The target is dihydrofolate reductase.

Target sequence: MVSSGIDDVIYMFAMSLDGFIAREDGTFDWLDNFPPDDDYDFSGFMASLSGIVMGRATYDVVRREPEWAYAQYPCLVATSRPLDNLPENAEAMAGTPAEMLANLRARGAKGRIWLLGGGDFARQFMDAGMLDAIEIGTIPIILGSGIRAFGGKQADRWLDLAFAKPLANGAVHTQYRVRR

Starting minibinder sequence: MKKKKRPGPALLRLWAYFGFGKDGDPEAKEAYRRAFDAYRETDDDEEAARLHRELVRIQREAIEAAR

The predicted pose of the binder on its target:
Amino acid sequence: MVSSGIDDVIYMFAMSLDGFIAREDGTFDWLDNFPPDDDYDFSGFMASLSGIVMGRATYDVVRREPEWAYAQYPCLVATSRPLDNLPENAEAMAGTPAEMLANLRARGAKGRIWLLGGGDFARQFMDAGMLDAIEIGTIPIILGSGIRAFGGKQADRWLDLAFAKPLANGAVHTQYRVRR
Amino acid sequence: MKKKKRPGPALLRLWAYFGFGKDGDPEAKEAYRRAFDAYRETDDDEEAARLHRELVRIQREAIEAAR
Repeated sequence: MVSSGIDDVIYMFAMSLDGFIAREDGTFDWLDNFPPDDDYDFSGFMASLSGIVMGRATYDVVRREPEWAYAQYPCLVATSRPLDNLPENAEAMAGTPAEMLANLRARGAKGRIWLLGGGDFARQFMDAGMLDAIEIGTIPIILGSGIRAFGGKQADRWLDLAFAKPLANGAVHTQYRVRR
Repeated sequence: MKKKKRPGPALLRLWAYFGFGKDGDPEAKEAYRRAFDAYRETDDDEEAARLHRELVRIQREAIEAAR
């Protein structure tokens, strides 16, 4: 039996059946062409959040877009390098996962925090005991190669299943609790 | 003519994919999907930027309604 806390740090993403979040070149055309489905309430997931944390590589991808979609959340970008023109409600810092969480909590992020990515950054939080849950939309495609949802070499980690729900479009949505 | 669609926005892709839930506002769902499809189809960068702003607006309003 697993439980979720109101202040979980959660890594939530879509991936191919064989564990990739993007092609080698960073593209995700395969996901853009996958039919949408309302079996999962993503607006409810977003409404449950109090803050967002992301690695520098993920920030670089999402910052290129015309509009910053996360202005209503305290956001933290993990980087040791200065960032110019930070978007609304975003800060940057270097530090441990614990220091990053403390920063967000001090800025009012008292509930659930979305770790937006990437896989190496999620591994850092997992290794530090600061990642509570992993939530995955598994898309029924095999890519064969690409950018992995979980990066780097690391020790095996056992997870506890919280739920699994097949969706009408053929995806399976799962949540796992991270064991410590 | 048109060669290929514009890639979906990285920040909003999960939204377009997973949607608003079964109890979500049907008008917001329709507007989002229409704007997303138009964003993918256009090869006009100014129109793409306007549609992206529209997608972000709909997302923000749906989050507020879900709270």

All structures and mutation effects described here come from computation, not from experiment.

## Variant 1: positions 10, 12 and 14

Ala10Phe + Leu12Phe + Leu14Pro is predicted to leave binding about as it is, so the starting design remains the incumbent. All three sit in binder helix 1. Phe10 keeps a backbone hydrogen bond to target Glu65 but loses target Phe28, and position 12 makes little contact either way. Leu14 lies against target Phe13, Ala14, Phe42 and Trp114, whereas proline reaches only Met12 and Phe42. With these losses and proline's usual cost in a helix, the contacts don't explain the tie.

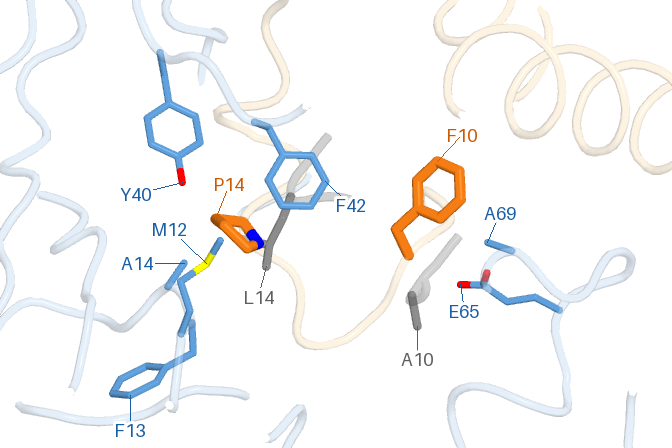
Leu14Pro and Ala10Phe near target Met12, Phe42 and Glu65, with old side chains in gray, new ones in orange and target residues in blue. These views use one predicted model apiece and draw its polar contacts as dashes; the text follows the consensus of the predictions, so the two can differ.

## Variant 2: positions 11, 14 and 63

With Leu11Lys + Leu14Ala + Ile63Met, the modelled interface is likely worse than the incumbent's. Binder Leu11 nestles against target Val62, Ala69 and Tyr70, which lysine abandons for target Leu116. Alanine at 14 gives up the leucine's packing, while Met63 in helix 3 keeps the same partners. Putting a charge in a hydrophobic site is a plausible cause, but the mutations aren't separated here.

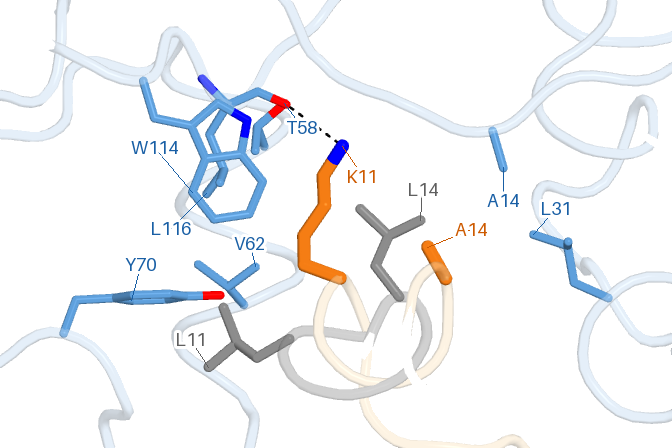
Leu11Lys and Leu14Ala among target Val62, Tyr70, Trp114 and Leu116.

## Variant 3: position 13

Arg13Tyr yields a binder expected to grip the target about as firmly as the incumbent, and it isn't kept. Either side chain reaches from helix 1 to target Phe28 and Leu31, so the ring seems to stand in for arginine's aliphatic stem. Nearby, binder Leu11 gains target Phe42 and Trp114 while losing Ala69.

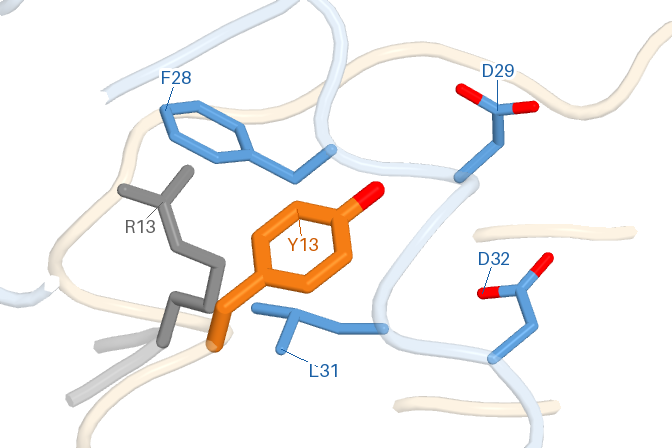
Arg13Tyr beside target Phe28, Leu31 and Asp32.

## Variant 4: position 21

Gly21Lys seems to hurt predicted binding. In this binder loop, glycine and lysine both only graze target Asp38 and Tyr40, so the added charge finds no firm partner. Binder Lys22 also loses its salt bridge to target Asp39, and binder His52 its hydrogen bond to target Glu65. Glycine may allow a loop shape that lysine adopts less easily.

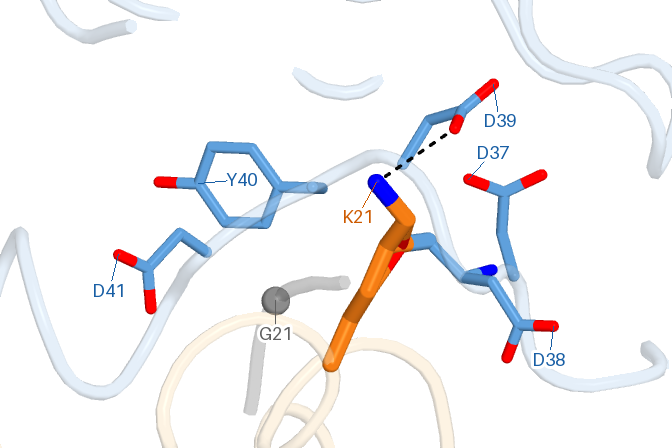
Gly21Lys next to the target loop from Asp37 to Asp41.

## Variant 5: positions 22, 53 and 59

The Lys22Tyr + Arg53Tyr + Gln59Phe variant shows reduced binding in the prediction. In helix 3, Phe59 gains packing against target Phe42, Met46 and Ala69, and Tyr53 stays on target Glu67. In the loop, replacing Lys22 removes a salt bridge to target Asp39 and a backbone hydrogen bond to target Asp38. That loss may outweigh the new packing, though no mutation is tested alone.

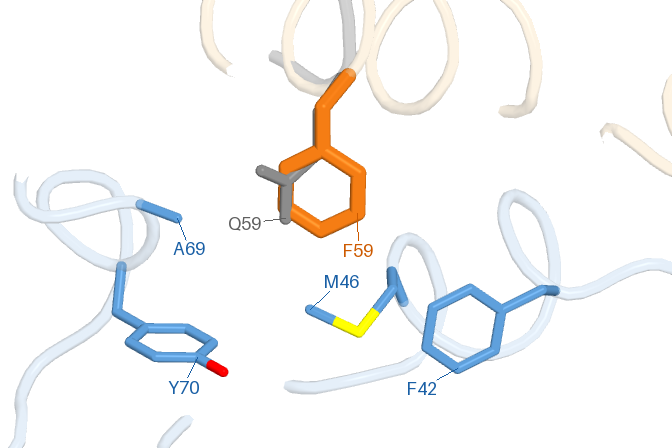
Gln59Phe with target Phe42, Met46, Ala69 and Tyr70.

## Variant 6: position 66

What Ala66Gly does to computed binding is very little. Ala66, at the end of helix 3, rests on target Ser43, and glycine loses that contact. Binder Gly19 meanwhile picks up a backbone hydrogen bond to the same serine, which may compensate.

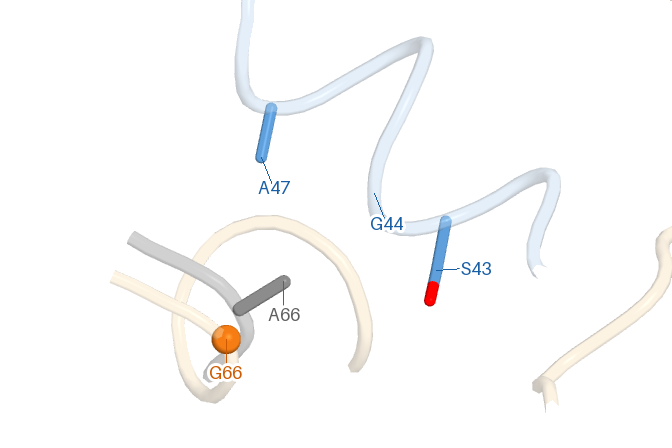
Ala66Gly near target Ser43, Gly44 and Ala47.

## Variant 7: positions 10, 33 and 67

For Ala10Ser + Arg33Phe + Arg67Lys, the predicted interface is likely on a par with the incumbent's. Ser10 adds a hydrogen bond to target Glu65, and Phe33 in helix 2 lies on target Pro36 as arginine does. At the binder's C-terminus, Lys67 keeps target Ala47 but drops the hydrogen bond to target Gln72. The polar gain and loss may cancel, or both may be minor.

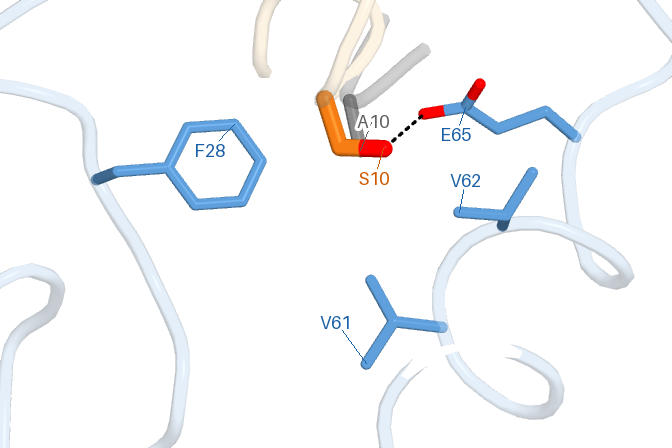
Ala10Ser with target Phe28, Val62 and Glu65.

## Variant 8: position 33

Arg33His gives a binder predicted to hold on about as firmly as the incumbent. Histidine contacts target Pro36, just as arginine and phenylalanine do. This suggests that the proline needs only some surface to lean on, with no particular need for a positive charge.

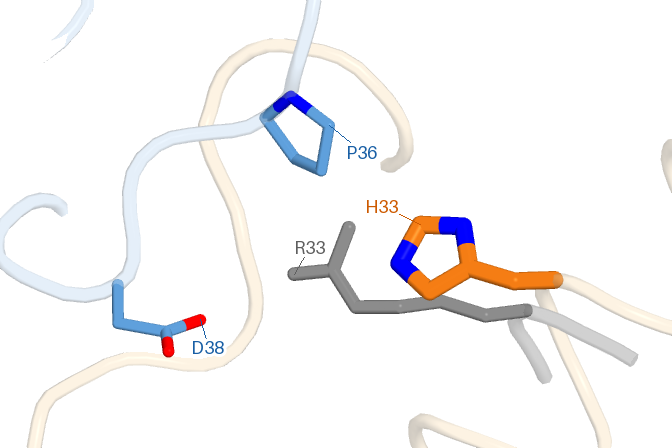
Arg33His beside target Pro36 and Asp38.

## Variant 9: position 20

Phe20Lys seems not to matter for modelled binding. At the end of helix 1, Phe20 makes a backbone hydrogen bond to target Asp38, while lysine instead lies against target Asp41. A few neighboring packing contacts disappear too. The ring has no steady packing of its own against the target, which may be why it is replaceable.

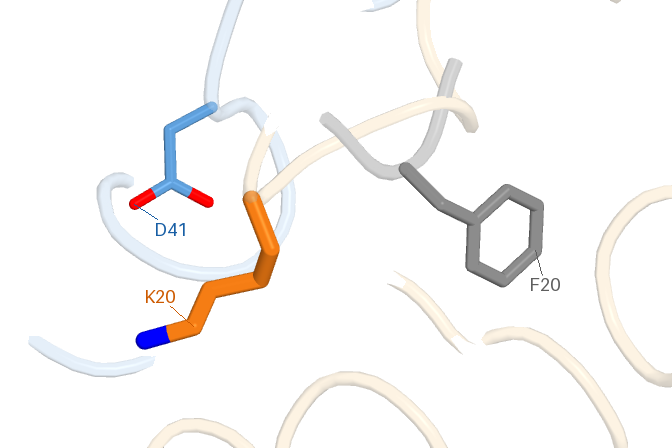
Phe20Lys near target Asp41, with the old binder superimposed on the new pose.

## Variant 10: position 15

The Trp15Ile variant shows essentially unchanged predicted binding, so the starting design is still the incumbent. Trp15 in helix 1 covers target Phe42 and Ser43. Isoleucine keeps only Phe42, and binder Lys22 loses its salt bridge to target Asp39. A smaller hydrophobic residue apparently suffices, and losing that salt bridge is not always costly.

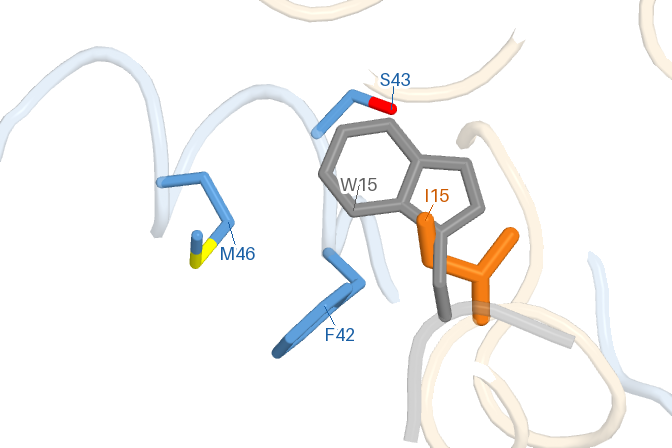
Trp15Ile with target Phe42, Ser43 and Met46.

## Variant 11: positions 10, 13 and 15

Ala10Met + Arg13Tyr + Trp15Phe is predicted to strengthen binding, and this helix 1 variant becomes the incumbent. Met10 stays on target Phe28 but loses the backbone hydrogen bond to target Glu65. Tyr13 keeps target Phe28 and Leu31 and adds a hydrogen bond to Asp32, a good match for a ring with a polar tip. Phe15 retains target Phe42 and Ser43 and also reaches the hydrophobic Met46.

Binder Leu11 shifts onto target Phe42 and Trp114, but it also does so with Arg13Tyr alone, which ties. The gain therefore seems to need at least one of the other two mutations, possibly working with the tyrosine.

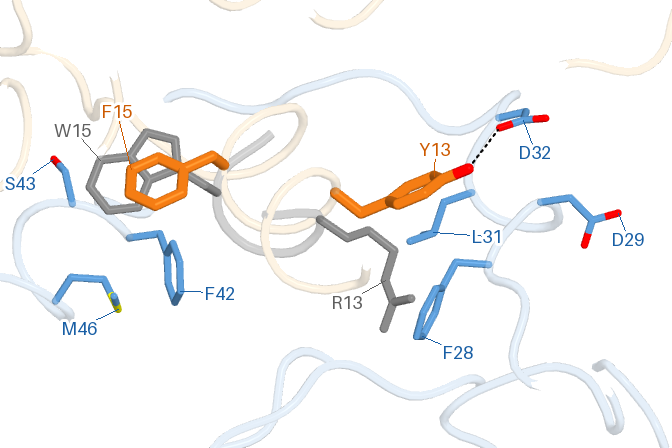
Arg13Tyr and Trp15Phe with target Phe28, Leu31, Asp32, Phe42 and Met46.

## Variant 12: position 8

With Gly8Ala, the computed interface is likely better than the incumbent's, and the mutation is carried forward. Both residues merely brush target Phe28 from the loop before helix 1, so contacts don't explain the gain. Alanine allows fewer backbone conformations than glycine and might steady the entry into the helix.

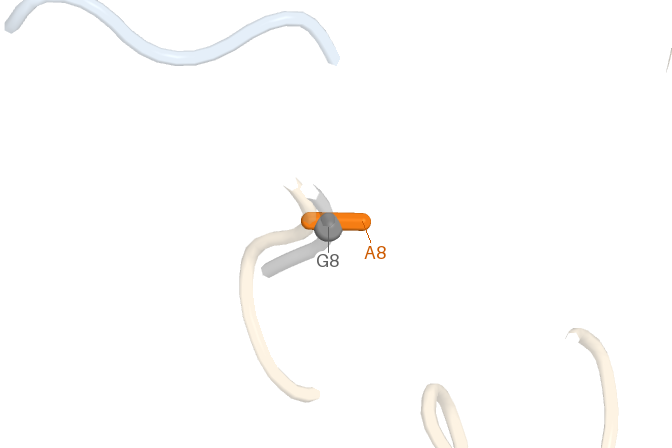
Gly8Ala, with no target residue close enough to draw.

## Variant 13: positions 15, 20 and 64

Phe15His + Phe20Tyr + Glu64Asp yields a binder expected to grip far less firmly than the incumbent. His15 trades packing against target Phe42, Ser43 and Met46 for a hydrogen bond to Ser43. Binder Tyr13 and Tyr17 also lose hydrogen bonds, to target Asp32 and Leu31 respectively. Positions 20 and 64 hardly engage the target before or after. A polar ring on a hydrophobic patch is thus the leading suspect, although His15 is not isolated.

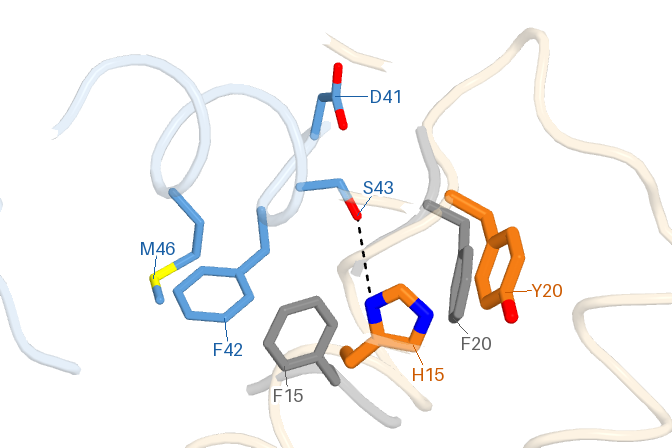
Phe15His and Phe20Tyr near target Asp41, Phe42, Ser43 and Met46.

## Variant 14: position 18

Phe18Met seems to make no real difference to predicted binding, and Phe18 stays. From helix 1, the ring contacts target Phe34, Asp37, Tyr40, Ile139 and Leu167. Methionine retains only Tyr40, along with the backbone hydrogen bond to target Phe42. The contacts don't explain why shedding so much packing costs so little.

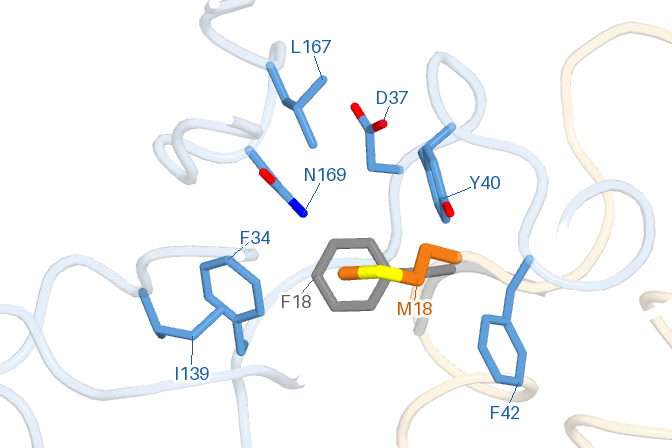
Phe18Met among target Phe34, Tyr40, Phe42, Ile139 and Leu167.

## Variant 15: position 14

The Leu14Asp variant shows about the same computed binding and isn't kept. In this incumbent, Leu14 of helix 1 packs only against target Phe42, and aspartate does likewise. A carboxylate is an unlikely partner for that ring, but together with the earlier proline tie, this suggests that the predictions depend little on leucine here.

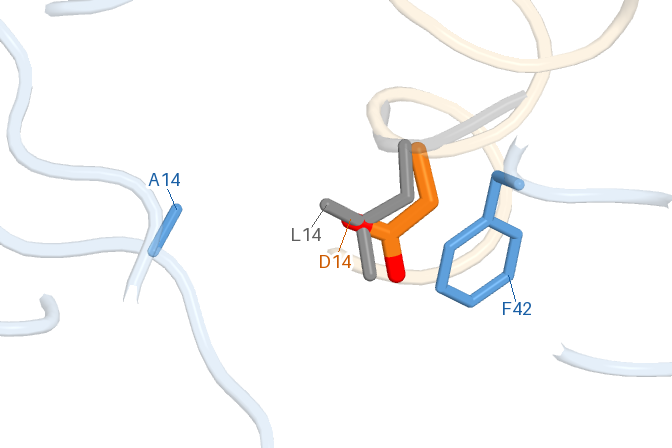
Leu14Asp with target Ala14 and Phe42.

## Variant 16: position 64

Glu64Met leaves modelled binding about where it is, so the incumbent stands. Glu64 in helix 3 only skims target Gln72, and methionine finds no lasting partner. Binder Tyr17 gains a contact with target Pro35, to no evident effect. A hydrophobic side chain presumably adds little when it has nothing to pack against.

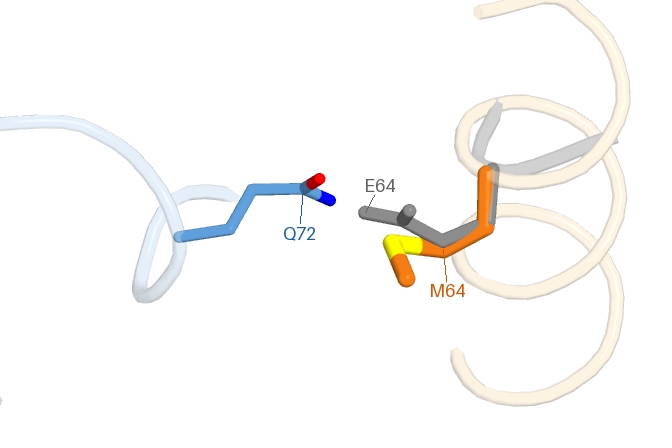
Glu64Met near target Gln72.

## Variant 17: position 17

For Tyr17Lys, the predicted interface is likely better than the incumbent's, and the mutation is kept. Tyr17 in helix 1 hydrogen-bonds to the backbone of target Leu31 and Asp32. Lysine keeps both bonds and adds one to the backbone of target Phe34. It gives up packing against target Leu31 but still lies along Phe34 and Pro36, and its backbone bond to Asp37 remains. Binder Lys22 also gains packing with target Asp38.

The likely reason is that lysine's ammonium group can donate to several backbone carbonyls at once, where a target helix ends, while its aliphatic stem preserves much of the packing.

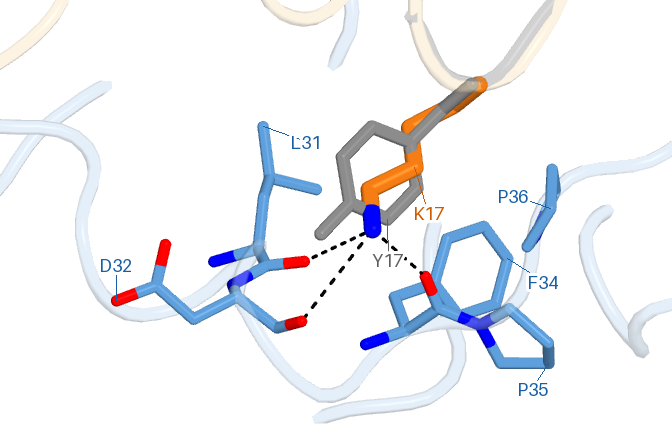
Tyr17Lys with target Leu31, Asp32, Phe34 and Pro36.

## The best design and what the target wants

The best design carries Gly8Ala + Ala10Met + Arg13Tyr + Trp15Phe + Tyr17Lys. It is predicted to bind far better than the starting design, and its interface is modelled with confidence.

Final sequence: MKKKKRPAPMLLYLFAKFGFGKDGDPEAKEAYRRAFDAYRETDDDEEAARLHRELVRIQREAIEAAR

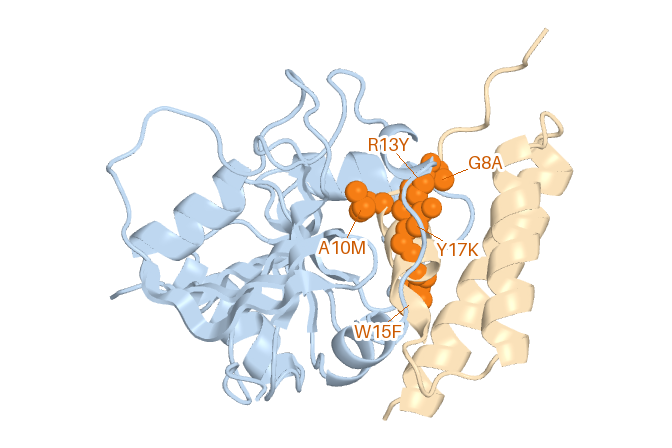
The whole final complex, with the target in pale blue, the binder in pale orange and side chains that differ from the start as orange spheres.

The predictions favor an interface carried by a largely hydrophobic face of binder helix 1. Met10 and Tyr13 cover target Phe28 and Leu31, with the tyrosine also bonding to Asp32. Binder Leu11 sits among target Phe42, Tyr70 and Trp114, and binder Phe15 spans target Phe42 and Met46. The choices at 10, 13 and 15 are supported as a set, whereas alanine at 8 and lysine at 17, a donor to the target's backbone, each help as single mutations.

Around that core, binder Lys22, Lys29 and Arg40 pair with target Asp39, Asp38 and Asp32 respectively, and helix 3 adds packing through His52, Val56 and Ile63, though most of these go untested. Binder positions 14, 18, 20, 33, 64 and 66 tolerate the single substitutions tried, without gain. The predictions favor keeping glycine at 21. On the less direct evidence of combined mutations, they also favor keeping lysine at 22 and avoiding a charge at 11 or a polar side chain at 15.